Editing a minibinder against ferrous iron transport protein A

The target was ferrous iron transport protein A from a Chloroflexaceae bacterium.

Target sequence: MSDTPQPAPSSPLIPLSLIACGQWVRVRDVTADAKSSHRLQDLGIVRGARLRMVQDDGRLLLVAVGDTRIGLARGLAQRVRVQIEEECAA

Starting binder: SVEDELLNILDPIFQILKKYKDRELIKVIYEIAAYLFEKNMKEMEKAFKKLKKLLKKSNIPKKDKKRARKLIKKGMKLMKKFEKEMAKQQ

In silico complex, binder last:
Amino acid sequence: MSDTPQPAPSSPLIPLSLIACGQWVRVRDVTADAKSSHRLQDLGIVRGARLRMVQDDGRLLLVAVGDTRIGLARGLAQRVRVQIEEECAA
Amino acid sequence: SVEDELLNILDPIFQILKKYKDRELIKVIYEIAAYLFEKNMKEMEKAFKKLKKLLKKSNIPKKDKKRARKLIKKGMKLMKKFEKEMAKQQ
């Protein structure tokens, strides 16, 4: 892969633990161990999933996955890499 | 890991700064995380310096500025340590 300059990326890849309340994100990667990844998968937190950051009290992140609100420990959320999406009318 | 150590510095910076709703500060925090995932130490260092400069100009209470600046300096020192270690492996 060359280092040819590219147009500015539309959104950076960041850990879920750094997402502000009210933002919509798309899951791009999960870097947790197998046990934690399986737990996240059971909760619908998988590559391609769309999440909304509902609340962050400093210890627990509350995210919305569809109609369900899921509480995630910060250490686990740190393993979920996301991209911020604009609030989309569709 | 290097990634974990830097994220453990970046997270408390975010926790301090997120309540002041300064979009420029948060955007730079996101840039740092993105460059960390890309392993782009040069751009990450530039982003840390930008964060420090923006923090100095910000309208954030003195106590929180001091806490965040201390963490920023710790992160910059950690980056230099890892940069030296990577150079030795070559």

All structures here were predicted, and every binding outcome was computed from them rather than measured.

The first mutant was E3->W/Q15->E. Binder E3 had formed a salt bridge with target R81, and Q15 a hydrogen bond with target D56. The way I saw it, the pair was a large loss for predicted binding. No reliable pose emerged. Removing a salt bridge and placing an acid beside D56 could each have hurt.

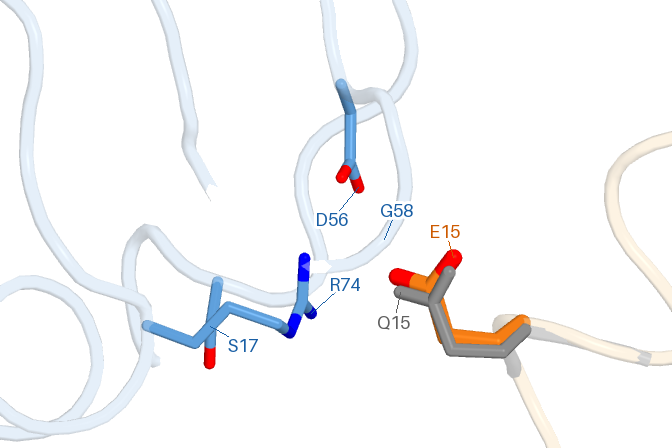
Q15->E overlaid on the earlier pose near target D56 and R74, with the old side chain gray, the new one orange and target residues blue. Throughout, dashed lines are the polar contacts of just the one model drawn; the text goes by what most predictions agree on, which may be fewer bonds.

Next came D4->Q/F37->I. Binder D4 had paired with target R79, while F37 lay against target L13, I14, P15 and R81. On the matter of these edits, predicted binding was essentially unaffected. Q4 hydrogen-bonded to R79 and I37 covered the same patch, suggesting that an aromatic ring was not essential there.

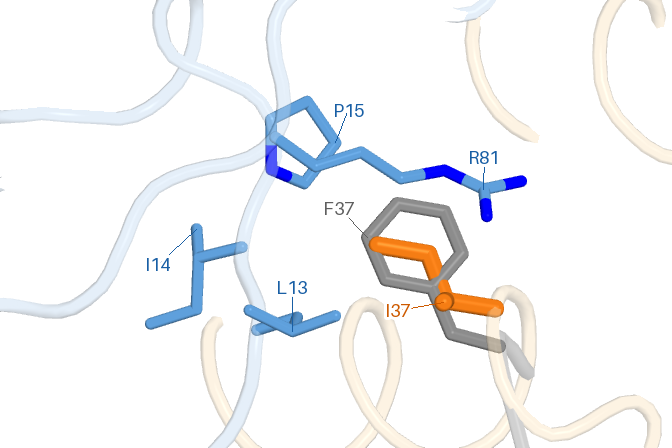
F37->I beside target L13, I14, P15 and R81.

N8->T/F37->E changed that same phenylalanine and an asparagine that grazed target Q78. Against the baseline, the prediction was much weaker. T8 hydrogen-bonded to Q78, and E37 formed a salt bridge with target R81, but it lost target I14 and P15, and binder E3 lost R81. Charge was probably a poor substitute for nonpolar cover.

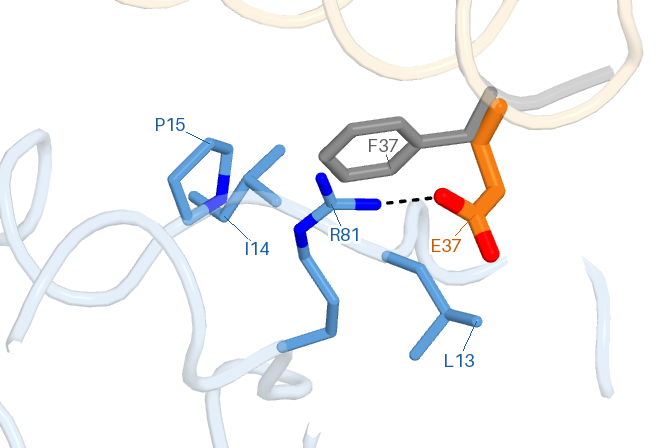
F37->E beside target L13, I14, P15 and R81.

In L7->M/F14->V, the old binder residues had rested on target Q78 and L18, respectively. I read the result as a heavy loss for modelled binding. The binder could not be placed with confidence. Valine may have been too short to reach L18, though methionine could have shared the blame.

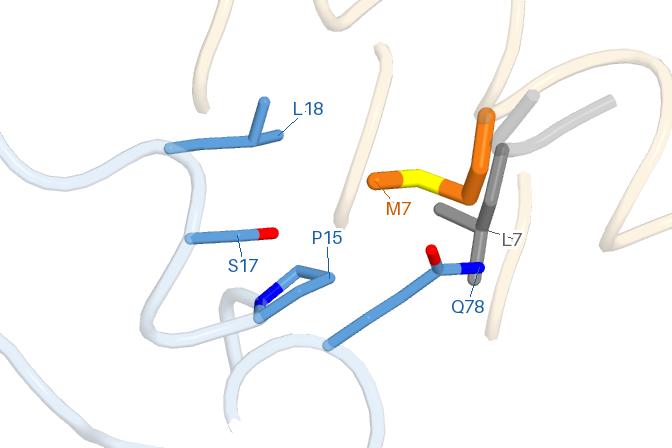
L7->M near target P15, S17, L18 and Q78.

Q15->L/I29->V replaced the binder's hydrogen-bond partner for target D56 and an isoleucine that brushed target L18. With these edits, predicted binding improved, and the mutant became the baseline. L15 settled against target G58 and R74, V29 stayed marginal, and binder D11 gained hydrogen bonds to target S17 and Q78. Leucine plausibly suited the nonpolar stem of R74, although its effect was not isolated.

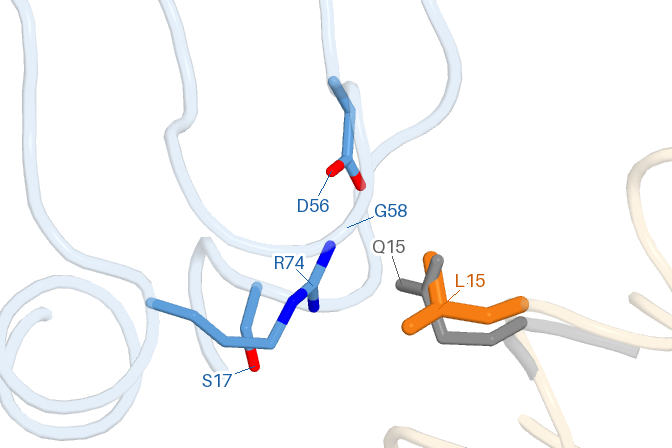
Q15->L among target S17, D56, G58 and R74.

D4->S/L7->E/F14->L altered the binder's salt bridge to target R79 and its nonpolar contacts with target P15 and L18. Compared with the baseline, it was predicted to be far weaker. There was no dependable pose, perhaps because several supports on the first helix went at once.

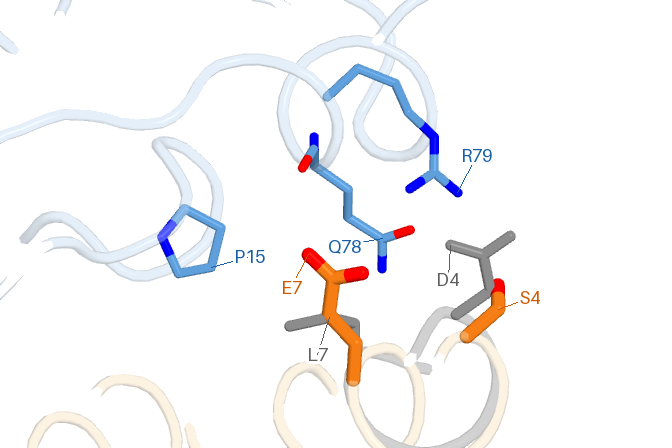
L7->E and D4->S overlaid on the earlier pose near target P15, Q78 and R79.

Y30->F/F37->Y moved a hydroxyl between binder positions. Y30 had touched target I14, L18 and I84 and hydrogen-bonded to the L18 backbone, while F37 covered target L13 to P15 and R81. To my eye, this was a major loss for predicted binding. The pose was uncertain. Phenylalanine could not make that hydrogen bond, and a hydroxyl may have fitted poorly at position 37.

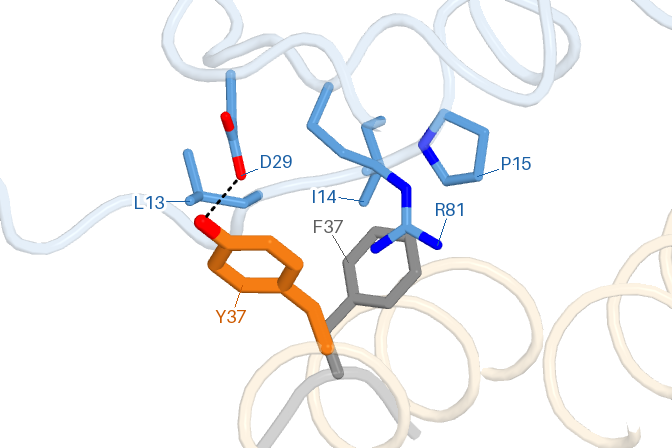
F37->Y near target L13, I14, P15, D29 and R81.

In L7->I/N8->V/K18->E, binder L7 had contacted target P15, N8 had hydrogen-bonded to target Q78, and K18 had held target D56 through a salt bridge and a backbone hydrogen bond. Modelled binding suffered badly. No convincing complex formed, and repulsion between the new acid and D56 was one possible cause.

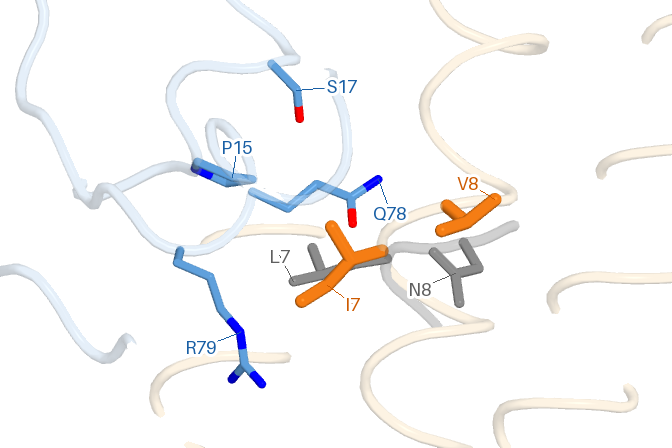
L7->I and N8->V near target P15, S17, Q78 and R79.

D11->N/L15->Q followed. Binder D11 had a salt bridge to target R74 and hydrogen bonds to target S17 and Q78, while L15 lay against target G58 and R74. Versus the baseline, the prediction was weaker. N11 kept the hydrogen bonds and Q15 returned to target D56, but both let go of R74, which likely explained the drop.

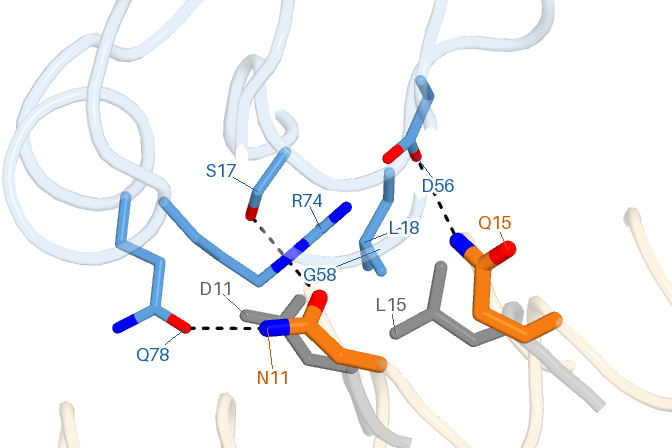
D11->N and L15->Q near target S17, D56, G58, R74 and Q78.

L10->Q/F14->I/A33->V involved binder F14, seated on target L18, along with L10, which skimmed L18, and A33, which skimmed target L13 to P15 and L18. I took the result as a large loss for computed binding. Without a trustworthy pose the cause was unclear, though each mutant lacking F14 had fared this way.

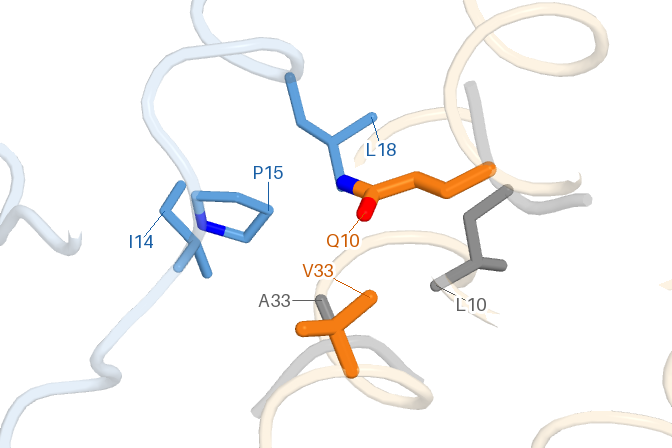
A33->V and L10->Q overlaid on the earlier pose near target I14, P15 and L18.

D11->A/Y30->F/Y35->Q removed the binder's acid facing target R74, its hydroxyl at the target L18 backbone, and a tyrosine with no steady target contact. Here predicted binding suffered severely. The model found no secure placement, plausibly because polar anchors had gone from both contacting helices.

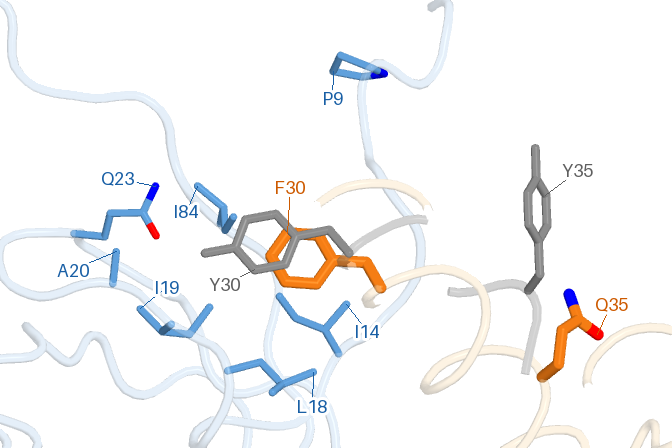
Y30->F and Y35->Q, with target P9, I14, L18, Q23 and I84.

D11->T/Y35->L again changed the binder aspartate engaging target S17, R74 and Q78, plus the noncontacting tyrosine. Set against the baseline, it was predicted much weaker. T11 only grazed target L18, R74 and Q78, and L35 made no lasting contact. Threonine probably lacked the charge and reach for this site.

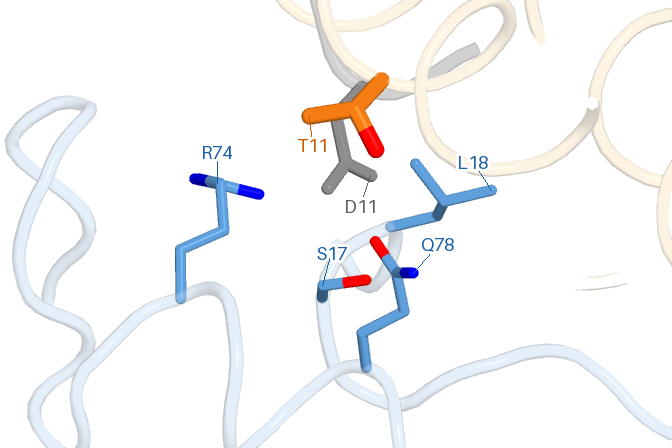
D11->T near target S17, L18, R74 and Q78.

In A34->Q/K39->G, binder A34 had touched target P12, while K39 sat in a loop without steady target contact. The way I saw it, this was a gain for predicted binding, and both edits entered the baseline. Q34 kept P12 and hydrogen-bonded to the target L13 backbone, and binder Y30 also reached P12. The new bond may have helped, or glycine may have eased the loop.

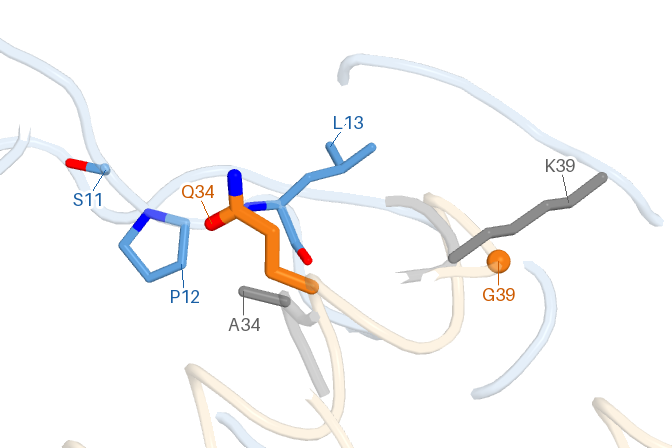
A34->Q beside target S11, P12 and L13.

L15->F/K18->L/Q34->R changed the binder residues meeting target G58 and R74, target D56, and target P12 and L13, respectively. On this combination, modelled binding suffered greatly. F15 added contact with D56, L18 of the binder touched target A20, and R34 kept P12. The D56 salt bridge and L13 hydrogen bond were gone, and the added nonpolar contact apparently did not compensate.

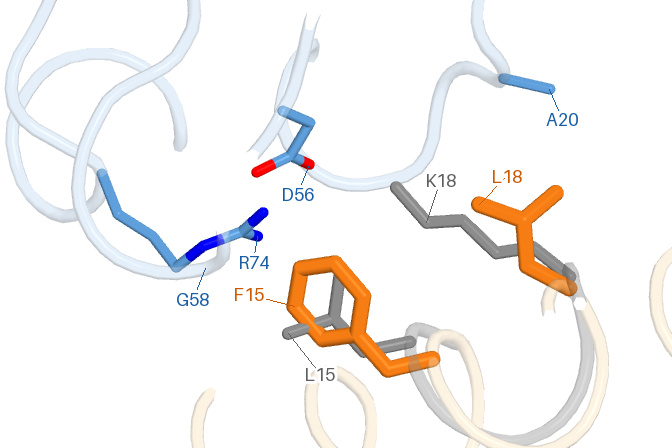
L15->F and K18->L near target A20, D56, G58 and R74.

Then came I9->A/Y30->Q/Q34->A. Binder I9 had no steady target contact, Y30 touched target P12, I14, L18 and I84, and Q34 held target P12 and L13. Versus the baseline, the prediction was stronger, so all three edits were kept. Q30 preserved the I14 contact and tyrosine's hydrogen bond to the L18 backbone, and bonded to target Q23. Binder L10 and A33 settled onto target L18 and P15, while D11 loosened and A34 retained just P12. Hydrogen bonding seemed to matter more than the ring at position 30, and Q34 appeared dispensable.

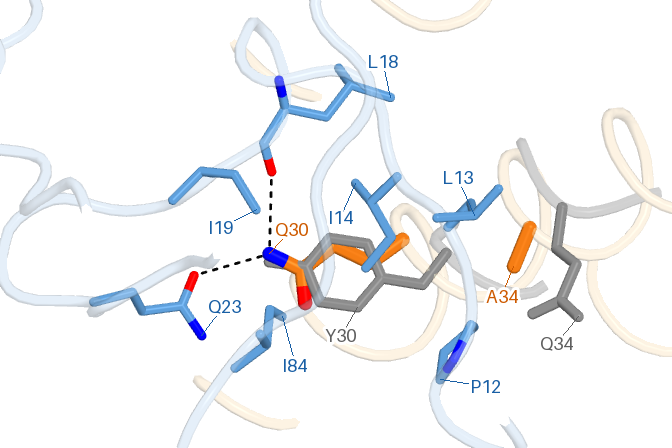
Y30->Q and Q34->A near target P12, L13, I14, L18 and Q23.

In L15->H/F37->W, binder L15 had leaned on target R74, and F37 on target L13 to P15 and R81. I counted this a steep loss for predicted binding. H15 hydrogen-bonded to R74 and W37 kept the patch, but binder E3 lost its bridge to R81. Tryptophan may have crowded that arginine, though the contacts did not fully explain the drop.

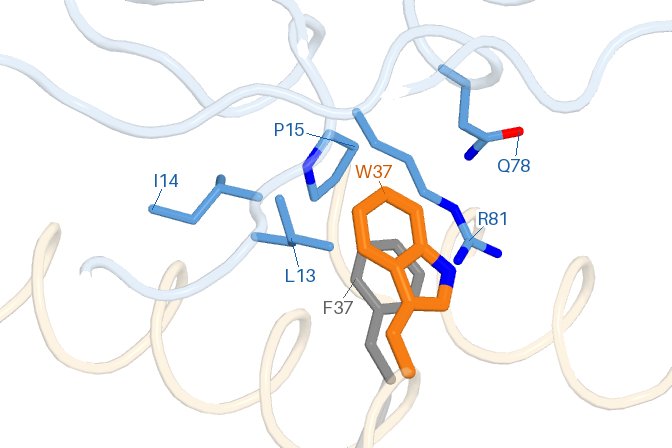
F37->W near target L13, I14, P15, Q78 and R81.

D11->E/N59->G lengthened the binder acid, by then hydrogen-bonded only to target Q78, and changed a noncontacting loop residue. Predicted binding was practically unaffected, and the baseline stood. E11 kept Q78 and reached target S17 and R74, while G59 stayed off the target. The extra contacts brought no evident benefit.

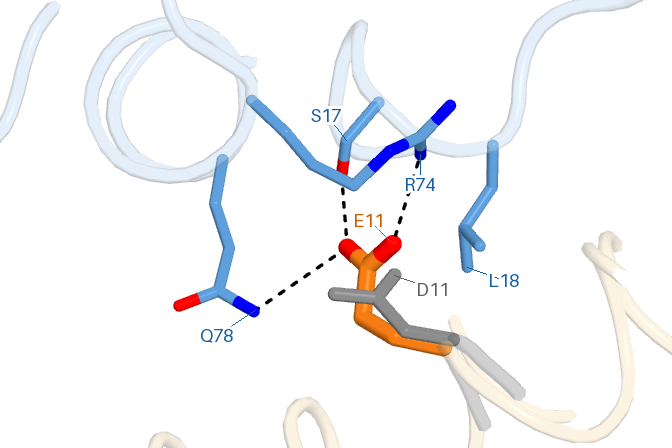
D11->E near target S17, L18, R74 and Q78.

D11->E/K52->R made the same edit opposite target Q78 and swapped a noncontacting lysine in the binder's third helix. Against the baseline, the prediction was about equivalent. E11 again engaged target S17, R74 and Q78, and R52 stayed clear, suggesting that either acid served at position 11.

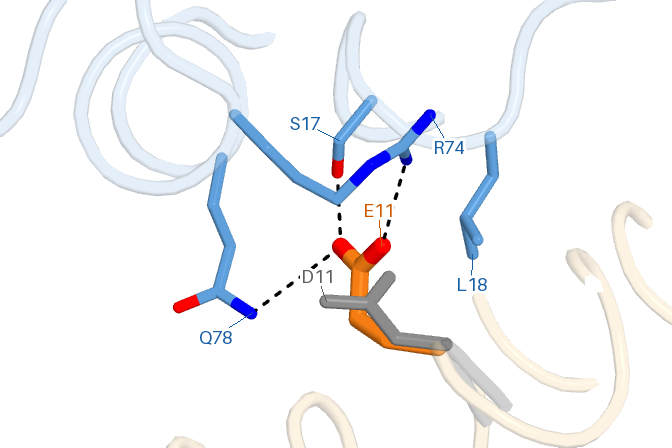
D11->E with target S17, L18, R74 and Q78.

Q30->L/F37->V replaced the binder glutamine bonded to target Q23 and the L18 backbone, and the phenylalanine covering target L13 to P15 and R81. As I saw it, this was a large loss for modelled binding. L30 touched L18 without hydrogen bonding, and V37 reached only R81. The second helix had probably lost much of its grip.

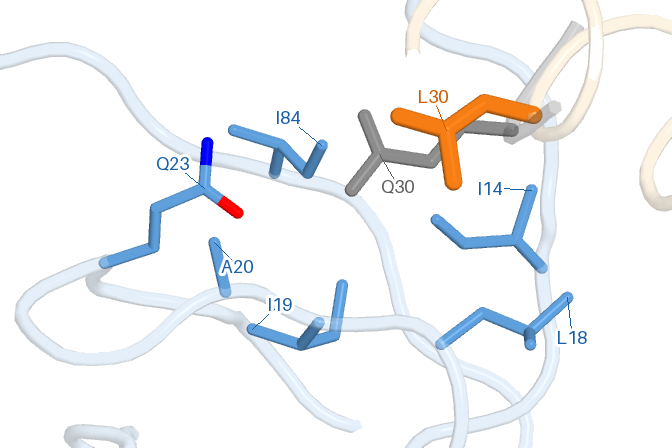
Q30->L near target I14, L18, A20, Q23 and I84.

The best design was the I9->A/Y30->Q/Q34->A mutant, which differed from the start by I9->A/Q15->L/I29->V/Y30->Q/K39->G. It had a confidently modelled interface and far better predicted binding than the starting binder.

Final binder: SVEDELLNALDPIFLILKKYKDRELIKVVQEIAAYLFEGNMKEMEKAFKKLKKLLKKSNIPKKDKKRARKLIKKGMKLMKKFEKEMAKQQ

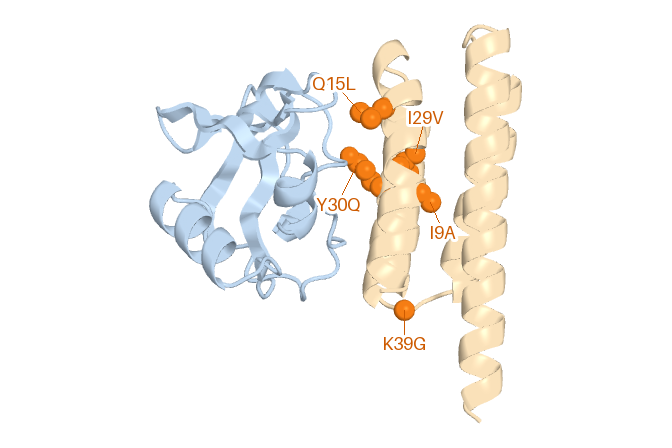
The final complex, with the target pale blue, the binder pale orange and side chains differing from the start as orange spheres.

Because edits always came in groups, the preferences at single positions remained inferences. On the binder's first helix, the predictions favored an acid at 11 near target R74 and Q78, phenylalanine at 14 against target L18, leucine at 15 against R74, and lysine at 18 facing target D56. The best design also kept E3 and D4 opposite target R81 and R79, with L7 and N8 at Q78. On the second helix, the predictions favored a hydrogen-bond donor at 30, preferably glutamine, for the target L18 backbone and Q23. They accepted alanines at 33 and 34 against target P15 and P12, and favored phenylalanine at 37, with isoleucine tolerated, over target L13 to P15. They disfavored mutants with acids facing D56, an uncharged residue at 11, smaller side chains at 14, a purely nonpolar residue at 30, or a charged, shorter or bulkier residue at 37.